# Refining a minibinder against a HigA family antidote protein

The starting design is an 80-residue minibinder that lays its third strand alongside the N-terminal segment of its target, an addiction module antidote protein of the HigA family. That strand and the binder's first helix cover a largely hydrophobic patch, while basic side chains from its first and second helices face an acidic target helix.

Target sequence: MVMFKPPHPGSLIAEYLEDNDISMRSLAKQLGVSAASLSKVSGGKASVSPEMALRLEAGLGISARLWLSMQAACDLHKARENTDVSGVPLHPGLVTSQGSDGTA

Starting design: SNRKRLIAEFDPATGIRRATYIGPDGSRTSLAINVPLSEFLPVVKSVMRPHVSREDRNRAARIVREAMERGATFVEVEIR

Co-folded model of the target and the binder:
């Protein structure tokens, strides 16, 4: 079985800080957020909200869309581990007229 | 295979780039995203965390950057 795991958005923060020799505290100050709040996001303990994504875009130059896409990938991955959809068929109204075994 | 690899891909028709790290146990960390190359390179490094050293992450990202700047749409980097 191949295990797919998306990277945390926090890992992208860590790469940027390392690449530019910027401390977590300095980034938090630049973004106008507490160091505790940013640290939780960086460590994967809090989600990247749309508001945080906009602050990261303004402060780091990395698009809010990228931040939110990474967060969505993590959320979906976790949801797939915790959600059984095997009993959820395609809605009958979306089945084409080729549902020939039906009595329509 | 126990080889550690980074695979970077670009689909010019959609603009989608994908970074995939394959670990020695066959585990995969992957993200596909429509972003420019400059925003993609930190993603390349992030999929290799925490398993790959900073030096090797930077080397792999540099190889990907240089290849894609020359028009490559598929890059495979062996990680040691």
């Amino acid at each position: 079985m191949v295990m797919f795991k998306p990277p945390h958005p926090g890992s992208l923060i860590a790469e940027y800080l390392e690449d530019n020799d910027i401390s977590m505290r300095s980034l938090a100050k630049q973004l106008g957020v507490s160091a505790a709040s940013l640290s939780k996001v960086s460590g994967g303990k809090a989600s990247v909200s749309p508001e945080m994504a906009l602050r990261l875009e303004a402060g780091l130059g990395i698009s809010a869309r990228l931040w939110l896409s990474m967060q969505a990938a993590c959320d979906l991955h976790k949801a797939r581990e915790n959600t059984d959809v095997s009993g959820v068929p395609l809605h009958p109204g979306l089945v084409t007229s080729q549902g020939s075994d039906g009595t329509a | 295979s126990n080889r550690k690899r980074l695979i970077a891909e670009f689909d010019p028709a959609t603009g989608i780039r994908r970074a995939t790290y394959i670990g020695p146990d066959g585990s995969r960390t992957s993200l596909a995203i429509n972003v420019p190359l400059s925003e993609f390179l930190p993603v390349v490094k992030s999929v290799m965390r925490p398993h790959v050293s900073r030096e090797d992450r930077n080397r792999a990202a540099r190889i990907v950057r240089e290849a894609m700047e020359r028009g490559a749409t598929f890059v495979e980097v062996e990680i040691r």

Binder residues R28 and S30 pair with the target backbone around K5. The binder's L31, I33, V43 and V47 cover target P7, L66, S69 and M70, and its K45, R49 and R57 form salt bridges among target E15, E18 and D19.

The structures are all predicted, and each outcome comes from comparing computed interface scores, with nothing measured. Every trial modifies the template, meaning the best design so far.

## Trial 1: F to L at position 10, L to F at position 31

Binder F10 makes no lasting target contact, while L31, on the third strand, rests against target P7 and M70. Predicted binding is stronger, and both substitutions enter the template. F31 keeps those partners and also reaches target L66, S69 and A73. The ring probably fills the patch better, although its effect is not separated from that of L10.

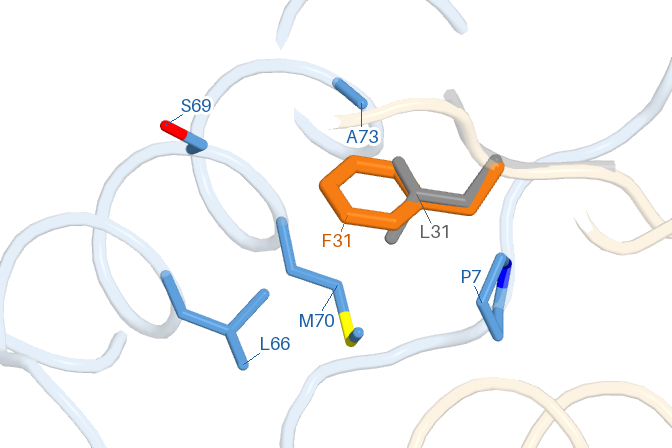
L to F at position 31, with the old side chain gray, the new one orange, and target P7, L66, S69, M70 and A73 blue. Only one of the repeated predictions is pictured each time, with dashes for its possible hydrogen bonds; some don't hold up in repeat predictions, and the text doesn't count them.

## Trial 2: S to A at position 46, P to E at position 50

In the binder's first helix, S46 touches target S11 and L12; P50, in the following loop, has no regular partner. The pair scores above the template and is carried forward. A46 adds target P7, and E50 forms a salt bridge with target K5. Alanine may suit this helical, partly nonpolar site, but either substitution could be responsible.

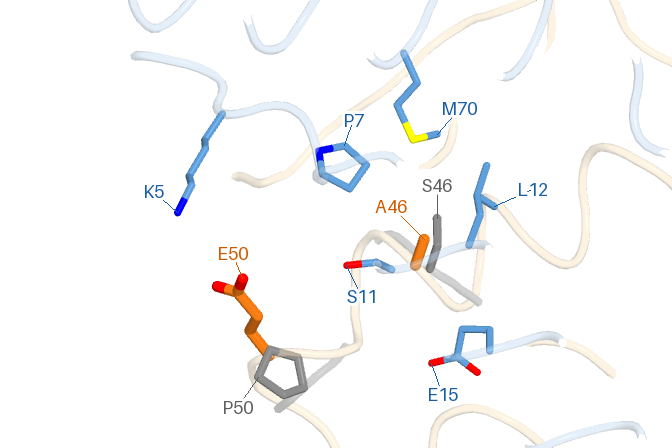
S to A at position 46 and P to E at position 50, near target K5, P7, S11 and L12.

## Trial 3: I to V at position 33, F to R at position 74

Binder I33 leans on target L66, whereas F74, in the fourth strand, is outside the interface. This variant is predicted to bind more weakly and is dropped. V33 still meets L66 and R74 finds no partner, so the contacts do not explain the loss.

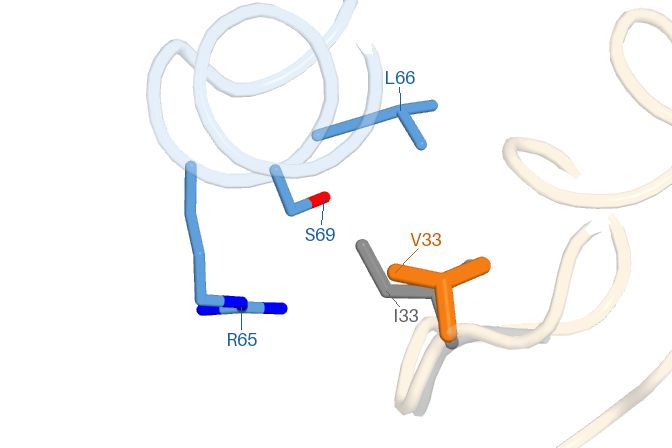
I to V at position 33, beside target R65, L66 and S69.

## Trial 4: I to V at position 33, R to K at position 49

Binder I33 touches target L66, and R49 lies along target S11, A14 and E15, with salt bridges to E15 and E18. Predicted binding is much weaker, so the template stands. V33 retains L66, and K49 keeps the salt bridges but loses the packing against E15; binder E50 also parts from target K5. Lysine may fit this surface less well, though these changes seem small for such a drop.

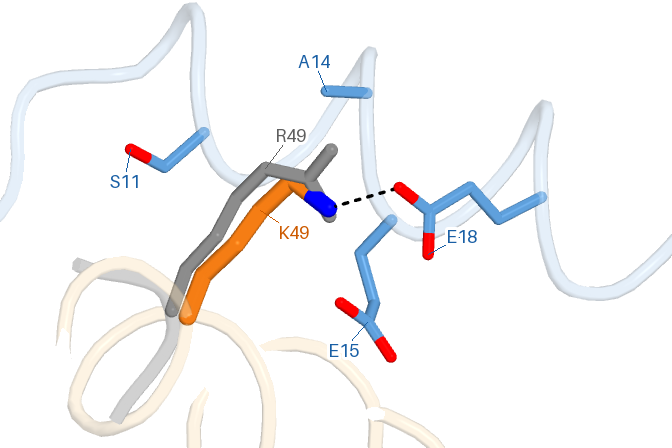
R to K at position 49, facing target S11, A14, E15 and E18.

## Trial 5: R to K at position 18, R to H at position 28, F to M at position 31

Binder R18 is off the interface, R28 meets target V2, F4 and the K5 backbone, and F31 spans the hydrophobic patch. The combination scores far below the template and is discarded. K18 stays free and H28 preserves the arginine's contacts, but M31 misses target L66, and binder V43 loses target M70. Removal of the ring is a plausible cause, though it is not isolated.

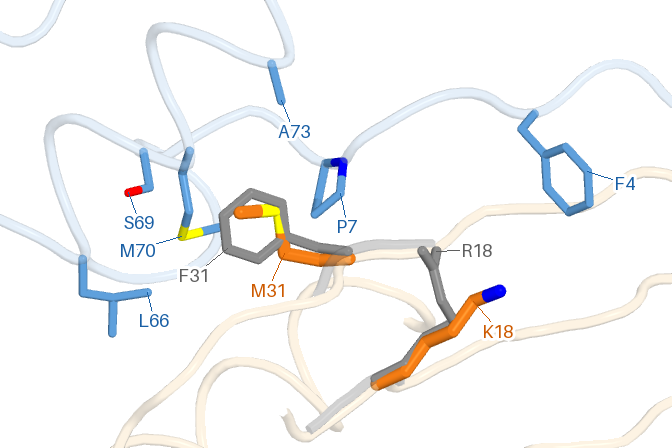
F to M at position 31 and R to K at position 18, with target P7, L66, S69, M70 and A73.

## Trial 6: E to T at position 39, V to M at position 43, K to Y at position 45

Along the binder's first helix, E39 hydrogen-bonds to target S63, V43 contacts L66 and M70, and K45 lies against E15 while pairing with D19. The result is expected to be a much weaker binder and is not kept. T39 trades its hydrogen bonds for contact with target L66, M43 only grazes L12 and L66, and Y45 keeps E15 without the salt bridge. Polar and hydrophobic losses may both contribute.

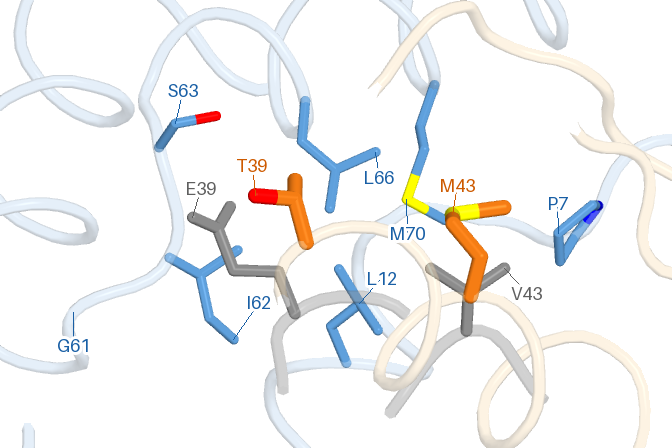
E to T at position 39 and V to M at position 43, near target L12, S63, L66 and M70.

## Trial 7: T to V at position 29, P to F at position 42

Binder T29 sits against target P7, and P42 against target Y16. With both replaced, predicted binding is far weaker, and the template is unchanged. V29 shifts to target F4, and F42 touches L12, E15, Y16 and I62. However, binder S30 loses its backbone bond to target K5, and F31 leaves P7. The bulky ring may gain its local contacts by displacing the binder's strand.

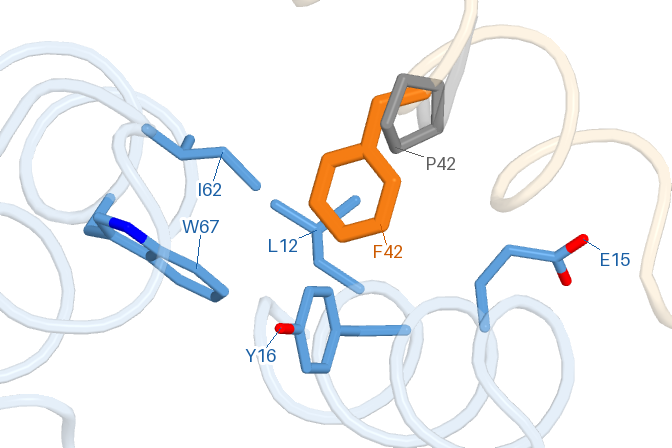
P to F at position 42, among target L12, E15, Y16, I62 and W67.

## Trial 8: R to I at position 49, R to K at position 57

Both binder arginines form salt bridges with target E15 and E18, and R49 also covers S11 and A14. The variant scores below the template and is set aside. I49 makes no persistent contact, K57 holds only E15, and binder A46 loses target S11. Reduced coverage of the acidic helix is a likely explanation.

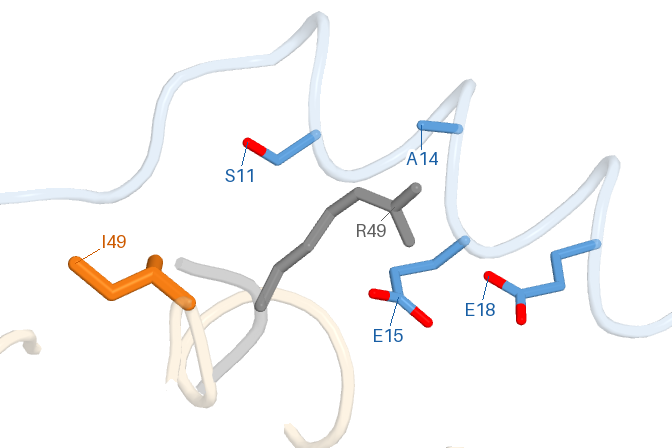
R to I at position 49, opposite target S11, A14, E15 and E18.

## Trial 9: F to L at position 31, I to P at position 33

Binder F31 contacts target P7, L66, S69, M70 and A73, with I33 also on L66. This design is predicted to bind far more weakly and goes no further. L31 reaches only P7 and M70, P33 retains L66, and binder E39 loses its bond to the target S63 backbone. The smaller leucine probably underfills the patch, and proline, lacking an amide hydrogen, may also distort the strand.

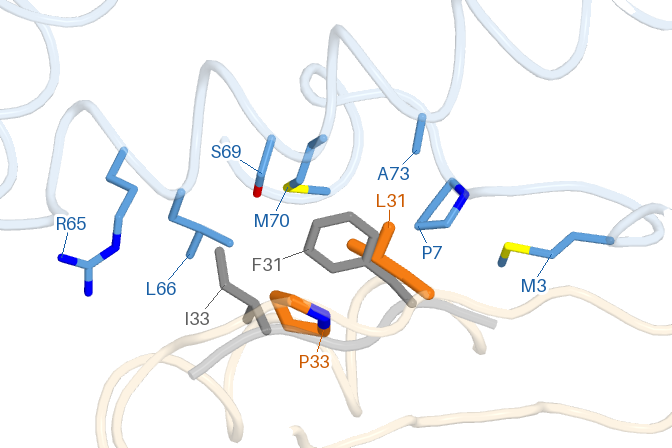
F to L at position 31 and I to P at position 33, with target P7, L66, S69, M70 and A73.

## Trial 10: N to W at position 34, R to K at position 54

The backbone of binder N34 hydrogen-bonds to target R65. Binder R54 rests on target E18, bonds to its backbone and pairs with D21. Predicted binding is weaker, and neither substitution is kept. W34 preserves the backbone bond, while K54 merely brushes E18. Those lost contacts could matter, but so could placing a large tryptophan in a loop.

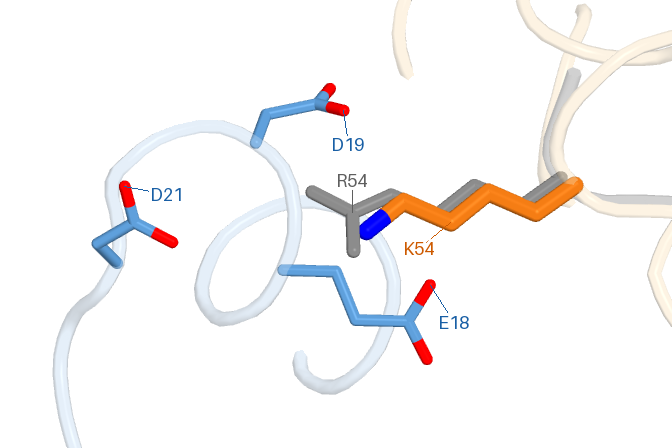
R to K at position 54, near target E18, D19 and D21.

## Trial 11: T to I at position 29, R to Q at position 54

Binder T29 touches target P7, and R54 engages target E18 and D21. The variant scores about level with the template, which stays in place. I29 maintains the P7 contact, and Q54 hardly reaches E18. The arginine's interactions therefore look dispensable, unless I29 compensates, which shifts some suspicion in the previous trial toward W34.

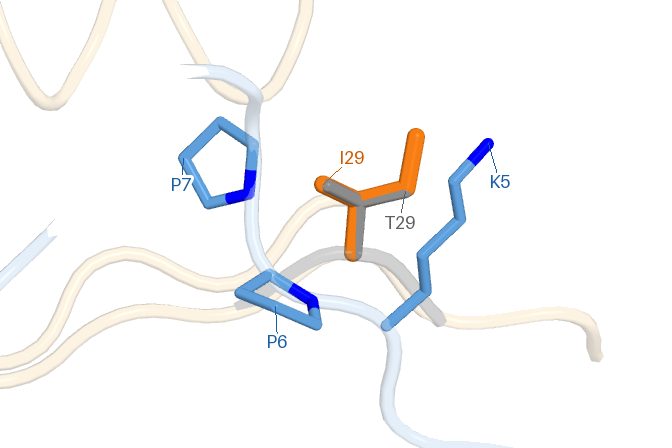
T to I at position 29, alongside target K5, P6 and P7.

## Trial 12: G to M at position 26, E to Q at position 39

Binder G26 has no stable partner, while E39 hydrogen-bonds to both the backbone and side chain of target S63. A weaker binder is expected, so the template remains. M26 stays off the target; Q39 touches I62 and keeps only the bond to the S63 backbone. A carboxylate may be the better acceptor here, though replacing glycine could also strain the binder.

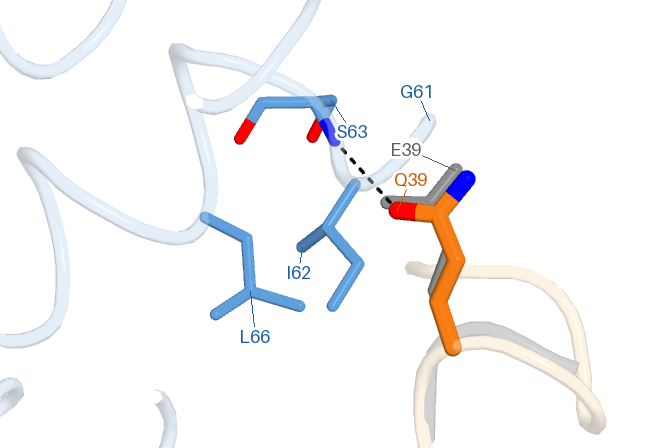
E to Q at position 39, beside target G61, I62, S63 and L66.

## Trial 13: P to A at position 42, N to D at position 58

Binder P42 contacts target Y16, and N58, in the second helix, skims target D19. The pair scores far below the template and is rejected. A42 still meets Y16, but D58 puts negative charge near target E15 and D19, and the binder's strand loses its backbone bonds to K5. Repulsion plausibly shifts the whole binder, although the alanine may contribute.

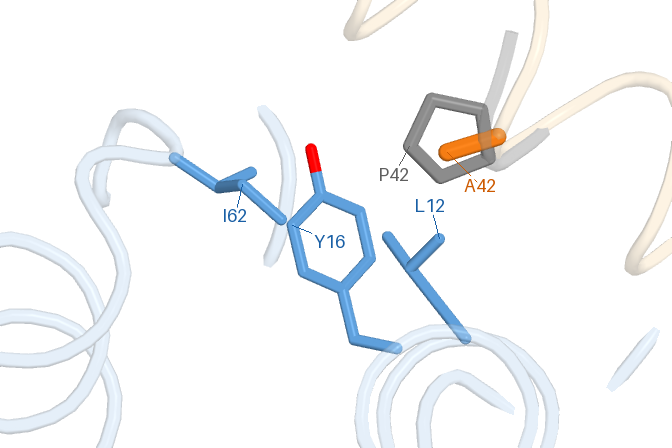
P to A at position 42, near target L12, Y16 and I62.

## Trial 14: N to V at position 34, V to S at position 35, E to D at position 39

Binder N34 bonds through its backbone to target R65, V35 lightly touches that residue, and E39 holds target S63. Predicted binding is much weaker, and the substitutions are dropped. None of the new residues keeps a consistent contact, and binder V43 loses target L66 and M70. Aspartate may be too short to reach S63, while the loop substitutions may loosen the same edge.

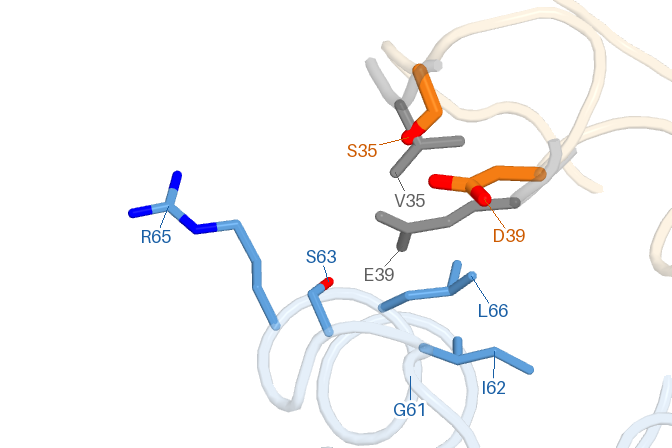
E to D at position 39 and V to S at position 35, with target I62, S63, R65 and L66.

## Trial 15: P to L at position 42, R to E at position 59, R to K at position 65

Binder P42 rests on target Y16; the binder's own R59 and R65 lie outside the interface. This variant is predicted to bind more tightly and becomes the template. L42 exchanges Y16 for target E15 and I62, and binder E39 also gains I62. Leucine may fill this space without the bulk of phenylalanine. E59 and K65 make no lasting contacts, but indirect effects remain possible.

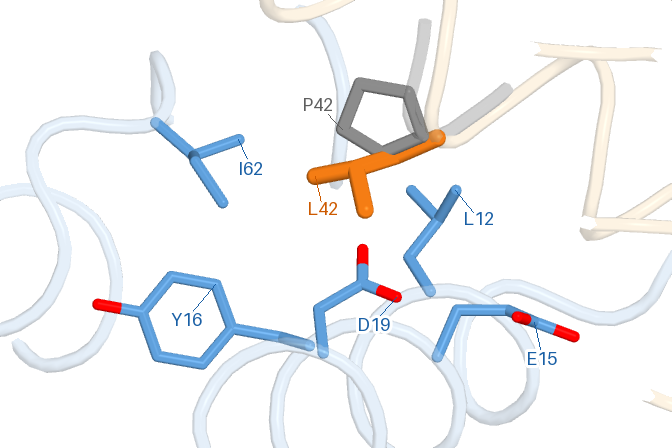
P to L at position 42, among target L12, E15, Y16, D19 and I62.

## Trial 16: S to N at position 30, R to H at position 49

Binder S30 touches target F4 and pairs with the K5 backbone, while R49 covers target S11 and A14 and bridges to E15 and E18. Predicted binding is essentially unchanged, and the template is retained. N30 keeps the backbone bond; H49 touches S11 and hydrogen-bonds to E15. Since the lysine variant kept its salt bridges yet fared poorly, fit may matter more than charge at position 49.

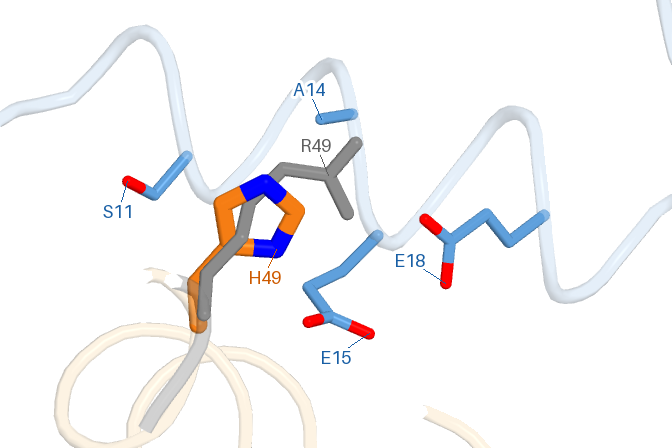
R to H at position 49, facing target S11, A14, E15 and E18.

## Trial 17: S to G at position 30, I to V at position 33

Binder S30 meets target F4 and the K5 backbone, and I33 meets target L66. The design scores about the same as the template and does not replace it. G30 preserves the strand pairing, which needs no side chain, and V33 retains L66. Valine thus seems tolerable, pointing toward its companion substitutions in trials 3 and 4. Binder E50 loses its salt bridge to target K5 without evident cost.

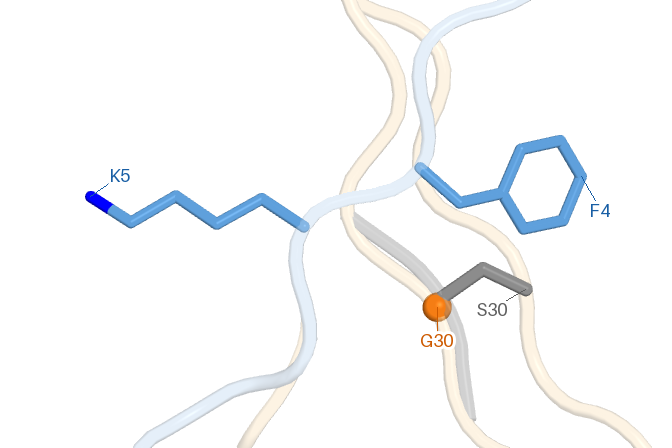
S to G at position 30, next to target F4 and K5.

## The final design

The best design comes from trial 15 and carries L10, F31, L42, A46, E50, E59 and K65. It scores far above the starting design, and its interface is predicted with confidence.

Final sequence: SNRKRLIAELDPATGIRRATYIGPDGSRTSFAINVPLSEFLLVVKAVMREHVSREDRNEAARIVKEAMERGATFVEVEIR

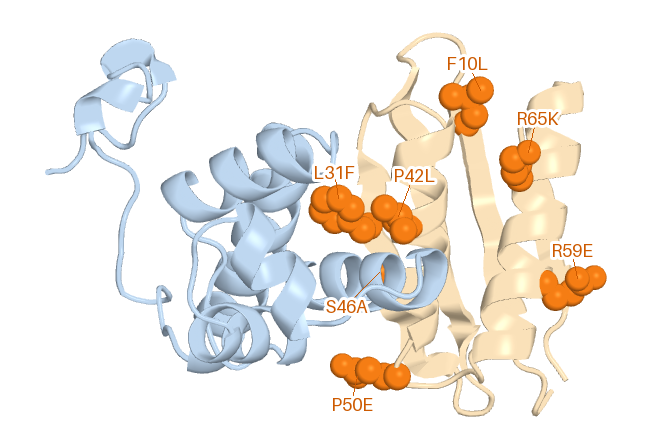
The final complex, with the target pale blue, the binder pale orange and side chains that differ from the start as orange spheres.

## What this target wants from a binder

The predictions favor a strand that pairs with the target K5 backbone through binder positions 28 and 30, then presents an aromatic ring at 31 to the patch around target P7, M70 and A73. Moderate nonpolar side chains complete that face: isoleucine or valine at 33, leucine at 42, valine at 43 and 47, and a small alanine at 46. Glutamate at 39 appears to offer the reach and charge suited to target S63.

Opposite target E15, E18 and D19, the favored surface is basic or hydrogen-bonding, with lysine at binder position 45, arginine or histidine at 49, and arginine at 57. The side chains at 30 and 54 look more permissive. The predictions argue against an acid at 58, proline at 33, a smaller residue at 31 or 39, and too much bulk at 42 or 43. Because the substitutions come in groups, each of these preferences remains an inference.